Q: The target is ubiquitin-related modifier 1 homolog from Anopheles gambiae: MDDSIDEEVISGGSTITVEFSGGAETLFGGVKEHIVPLDGSKIVLLEEMLRWLRDHLLTGDAGLFLQENTVRPGILVMINDTDWDLMGETEYILQPGDHILFISTLHGG

The starting binder is a nanobody: QLQLVESGGGLVQAGGSMRLSCAASRNLDLTMMGWHRQAPGKQRELVANIIGGQTKYADSVKGRFTISRDNTKNTVYLQMNSLKVEDTAVYYCAALSMEEGAFYWGQGTQVTVSS

Where on the target does it sit?

A: Numbering each chain sequentially, the site spans the target's helical stretch from W52 to L57, the strand from E33 to P37, and neighbouring loops. All structures and outcomes here are computed predictions, untested by experiment.

Q: With the start as our reference, is it true that L96V/F103I would leave binding unaffected?

A: No, predicted binding drops. In the reference, these CDR3 residues cover a largely hydrophobic patch, L96 on target H34 and I35, and F103 on target P37 and W52. The mutant has no reliable placement, perhaps because smaller side chains cover that patch poorly.

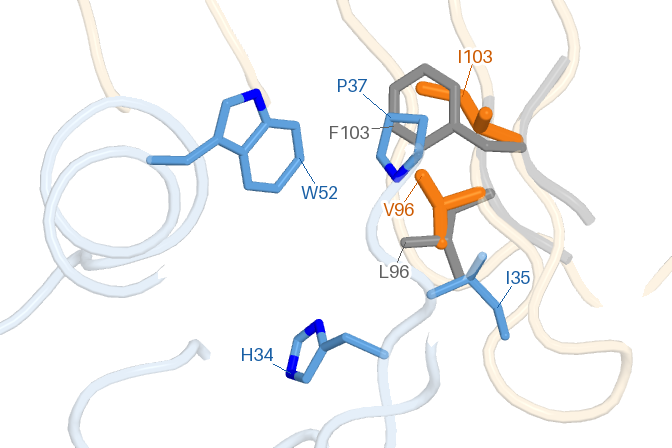
L96V/F103I on the earlier pose by target H34, I35, P37 and W52, with old side chains gray, new ones orange and target residues blue. These views use one predicted model apiece and draw its polar contacts as dashes; the text goes by what most predictions agree on, which may be fewer bonds.

Q: Does L28S/G101A give the target a stronger partner?

A: Yes, a stronger predicted partner, and it becomes the reference. Position 28 in CDR1 makes no lasting contact either way. In CDR3, A101 grazes target T15 as well as I35. Alanine may steady the loop, but neither mutation is isolated.

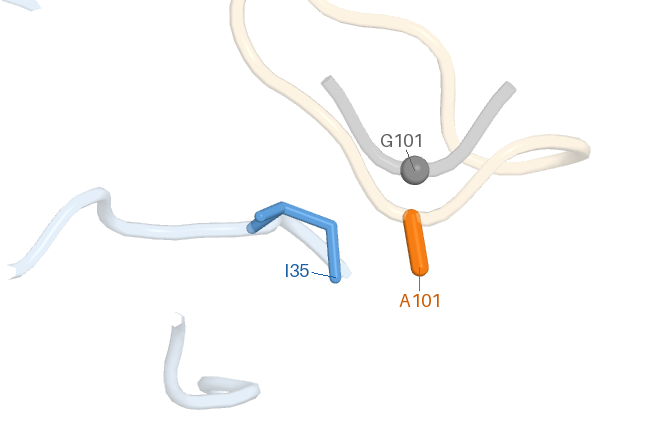
G101A beside target I35.

Q: How does L96S/Y104W stack up against the reference?

A: Far ahead in predicted binding, so it is the new reference. In CDR3, the small S96 only brushes target I35, where leucine packs, while W104 lies on target S11 as tyrosine does. The binder shifts, adding contacts with target H56, L57 and T17, so better overall seating may explain the gain.

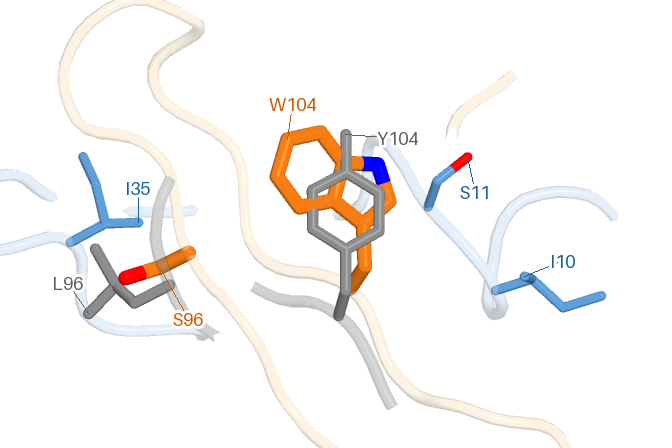
L96S/Y104W by target I10, S11 and I35.

Q: Could N49K/W104Y boost affinity?

A: No, it is predicted to reduce it. K49 in CDR2 keeps asparagine's hydrogen bond to the target H56 backbone, and Y104 still meets target S11. However, the longer lysine also presses on H56, and binder H36 loses its contact there, which could reflect crowding.

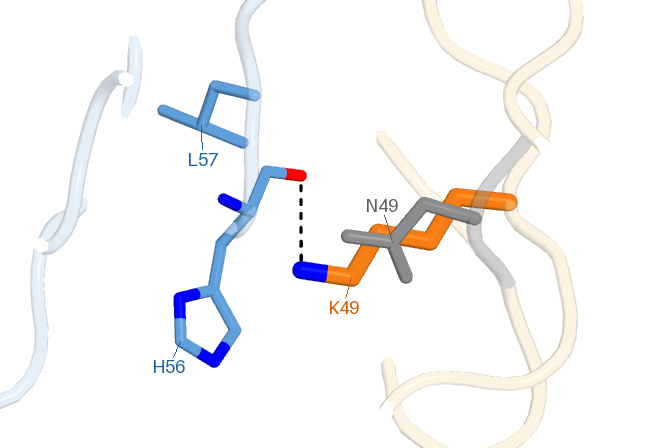
N49K by target H56 and L57.

Q: Would G52F/T55I be worth keeping?

A: No, predicted binding declines sharply. In CDR2, G52 skims target G29 and V31, and T55 skims target T59. The mutant cannot be placed with confidence; a phenyl ring may not fit where glycine sits.

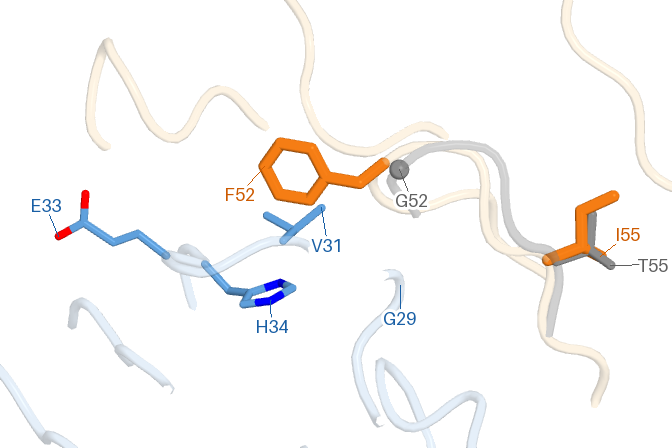
G52F/T55I on the earlier pose by target G29, V31, E33 and H34.

Q: Where does W104Y alone stand?

A: Ahead in predicted binding, and it becomes the reference. Tyrosine touches target S11 more lightly than tryptophan, while binder S96 settles onto target I35. This also untangles two earlier mutants: L96S accounts for the large gain of L96S/Y104W, and N49K for the loss with N49K/W104Y.

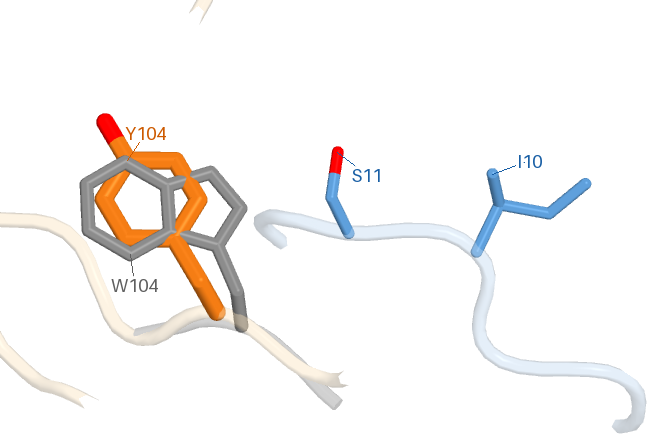
W104Y by target I10 and S11.

Q: Is it true that K56W/S97L would leave binding unchanged?

A: No, predicted binding drops steeply, and no dependable pose emerges. K56 in CDR2 hydrogen-bonds to the backbone of target R54 and L58, at the helix end, where exposed carbonyls typically suit a positive charge. Tryptophan probably cannot replace that, though enlarging CDR3's S97 near target I35 may also hurt.

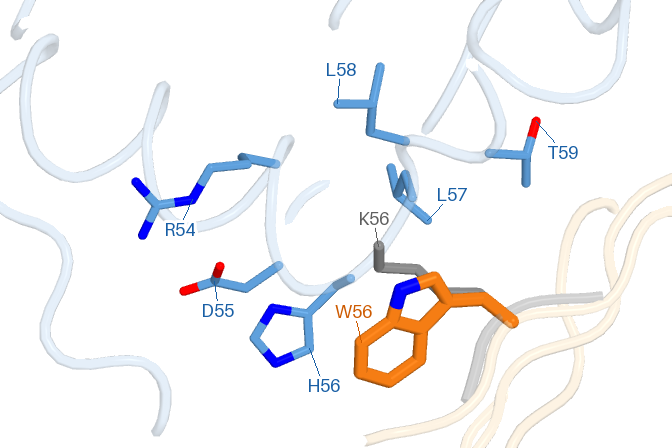
K56W on the earlier pose by target R54 through T59.

Q: Does S96L/A102W make a stronger partner?

A: No, a much weaker one is predicted. In the reference, S96 rests on target I35, and A102 grazes target T15 and I35. The mutant has no convincing placement, suggesting too much bulk between CDR3 and the target's strands.

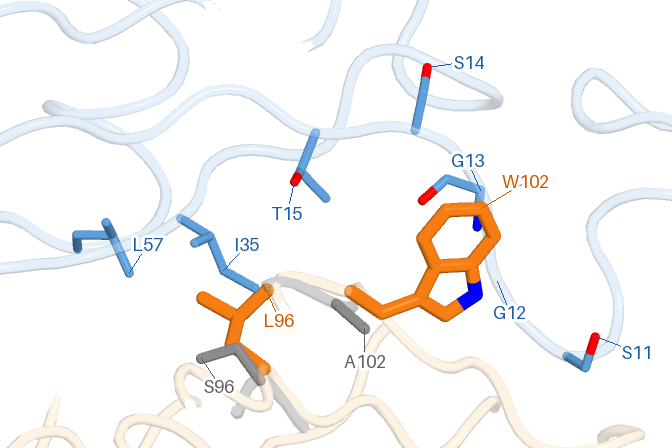
S96L/A102W by target S11 through T15, I35 and L57.

Q: How does Q54L/S97K compare with the reference?

A: Far behind in predicted binding. L54 in CDR2 still lies against target G29 and T59 but cannot make glutamine's hydrogen bond to T59. K97, like serine, only brushes target I35. Either the lost bond or a charge beside that hydrophobic residue could be responsible.

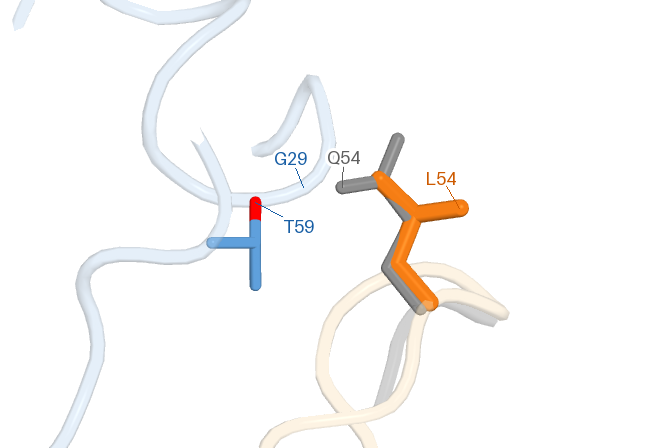
Q54L by target G29 and T59.

Q: Could F103P/Y104I raise affinity?

A: No, it is expected to lower it greatly, and the pose becomes uncertain. F103 covers target P37 and W52 and shares a backbone hydrogen bond with target G12, while Y104 skims target S11. Proline lacks both the aromatic ring and a backbone NH, making it the likelier culprit.

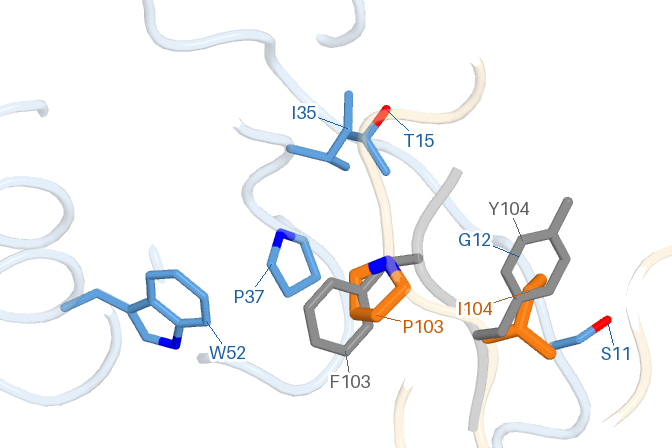
F103P/Y104I on the earlier pose by target S11, G12, P37 and W52.

Q: Would N49K/S96L be worth adopting?

A: No, predicted binding falls heavily. The mutant has no trustworthy pose, whereas the reference sets N49 against the target H56 backbone and S96 against target I35. Earlier comparisons disfavor each mutation separately, possibly because both spots have limited room.

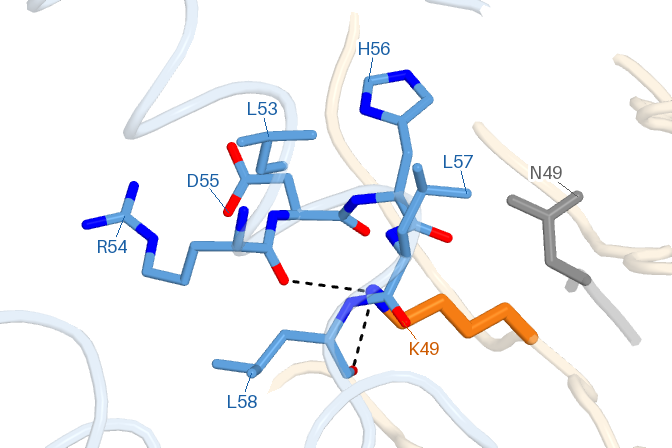
N49K by target L53 through L58.

Q: Where does I51V/S96L stand?

A: Far behind the reference in predicted binding. In CDR2, V51 keeps target L57 but trades V31 for G29 and T59. L96 reaches target H34 and L57 as well as I35. The binder shifts, and its K56 stops packing against target D55 and H56. Leucine may gain local contacts at the expense of the fit on the helix.

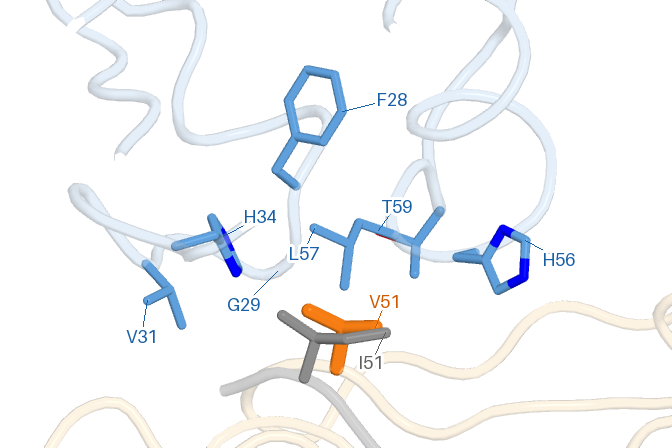
I51V by target G29, V31, L57 and T59.

Q: Is it true that A102M/F103R would make no difference?

A: No, modelled binding drops sharply, with no reliable pose. Arginine puts a charge where phenylalanine covers target P37 and W52, probably a poor match. Methionine also adds bulk where alanine just reaches target T15 and I35.

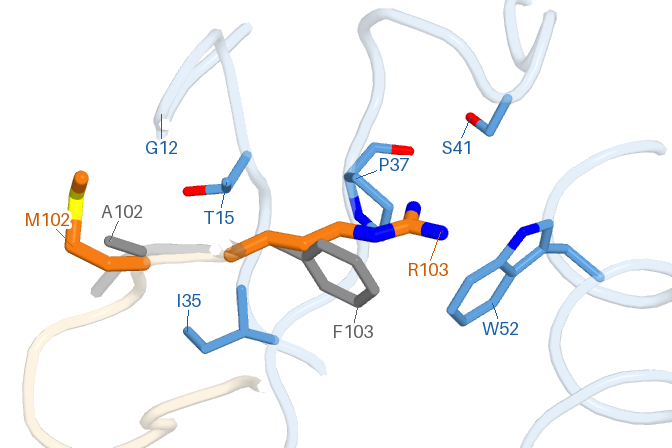
A102M/F103R on the earlier pose by target T15, I35, P37 and W52.

Q: Does G52A give a stronger partner?

A: No, a weaker one is predicted. Alanine skims target G29 and V31 just as glycine does, but binder Q54 loses its packing against target T59. This CDR2 turn may need glycine's small size or backbone freedom, which would also fit the G52F/T55I result.

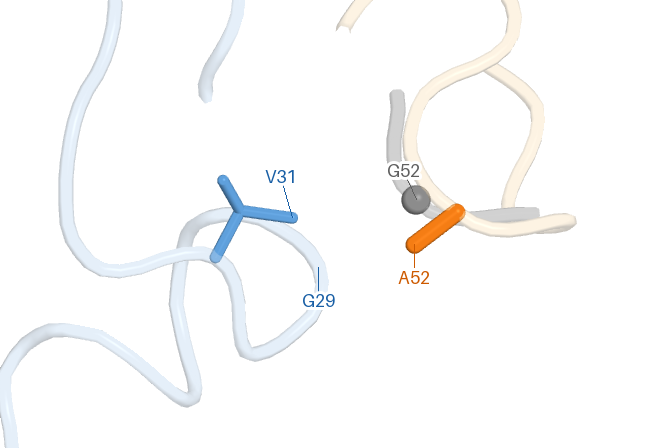
G52A by target G29 and V31.

Q: How does N49L/K56Q stack up?

A: Far behind in the prediction, with no settled placement. N49 and K56 both hydrogen-bond to the target backbone around the helix end. Leucine's side chain cannot do so, and glutamine is shorter than lysine and uncharged, so that polar grip is probably lost.

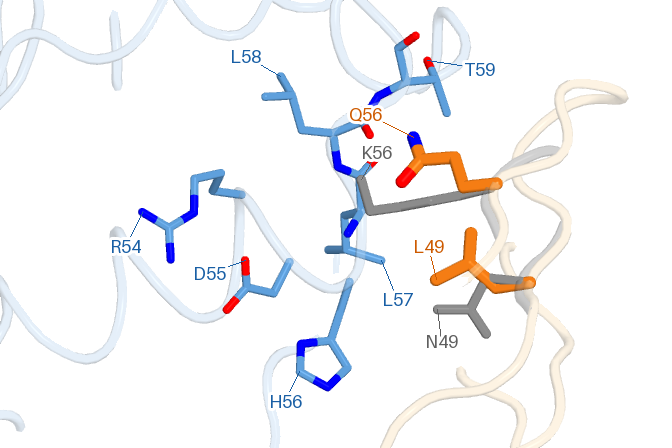
N49L/K56Q on the earlier pose by target R54 through T59.

Q: Could F103V/Y104T boost binding?

A: No, a large reduction is predicted, and the pose is unresolved. Valine is hydrophobic but probably too short to span target P37 and W52 as phenylalanine does. Threonine replaces a tyrosine that only grazes target S11, though it may contribute.

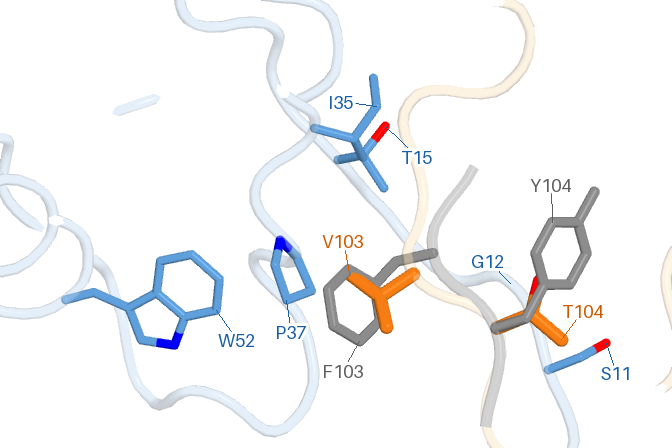
F103V/Y104T on the earlier pose by target S11, G12, P37 and W52.

Q: Would S96L/F103L be worth keeping?

A: No, predicted binding declines greatly, leaving no credible pose. Leucine at 96, over target I35, is already unfavorable, so this mutant cannot show whether leucine at 103 could serve against target P37 and W52.

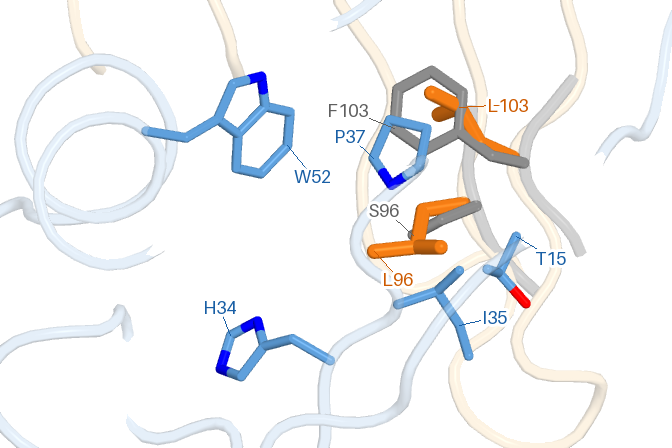
S96L/F103L on the earlier pose by target H34, I35, P37 and W52.

Q: Where does T55A/S97Y stand?

A: Far behind the reference in predicted binding. The binder shifts, and the light touches of T55 on target T59 and S97 on target I35 disappear. Such faint contacts do not explain so large a loss.

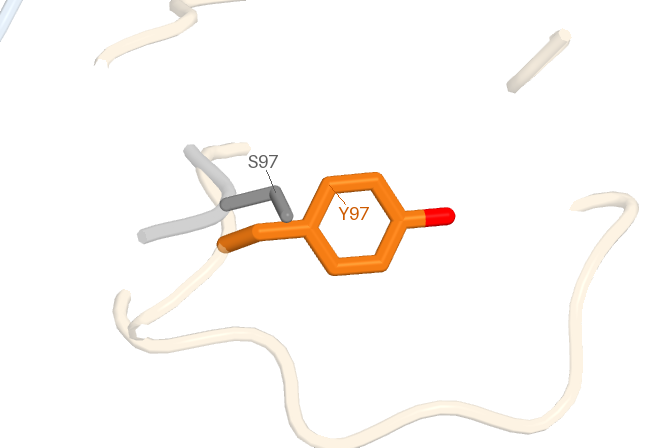
S97Y, with the earlier binder laid onto the new pose.

Q: Which design is best overall?

A: The reference carrying L28S/L96S/G101A, with position 104 back to tyrosine. It is predicted to bind far better than the start, with moderate confidence in its interface. Its sequence is: QLQLVESGGGLVQAGGSMRLSCAASRNSDLTMMGWHRQAPGKQRELVANIIGGQTKYADSVKGRFTISRDNTKNTVYLQMNSLKVEDTAVYYCAASSMEEAAFYWGQGTQVTVSS

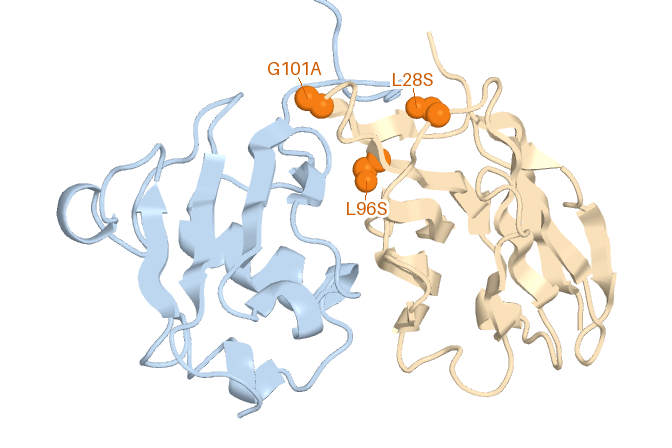
The final complex, target pale blue and binder pale orange, with side chains that differ from the start as orange spheres.

Q: What does this target want from a binder?

A: The predictions favor a polar grip from CDR2, with N49 and K56 bonding to the target backbone at the helix end and Q54 to target T59. They also favor hydrophobic cover: I51 on target V31 and L57, M98 along target E33 to I35, and aromatic F103 on target P37 and W52. Of these binder positions, only 49 is isolated by a comparison; the rest are inferred from contacts or paired mutations.

The clearest preference is for serine over leucine at binder position 96, with glycine also favored over alanine at 52 and tyrosine over tryptophan at 104. The predictions disfavor lysine at 49 and, less certainly, replacing K56 or F103 or adding bulk at 97 or 102.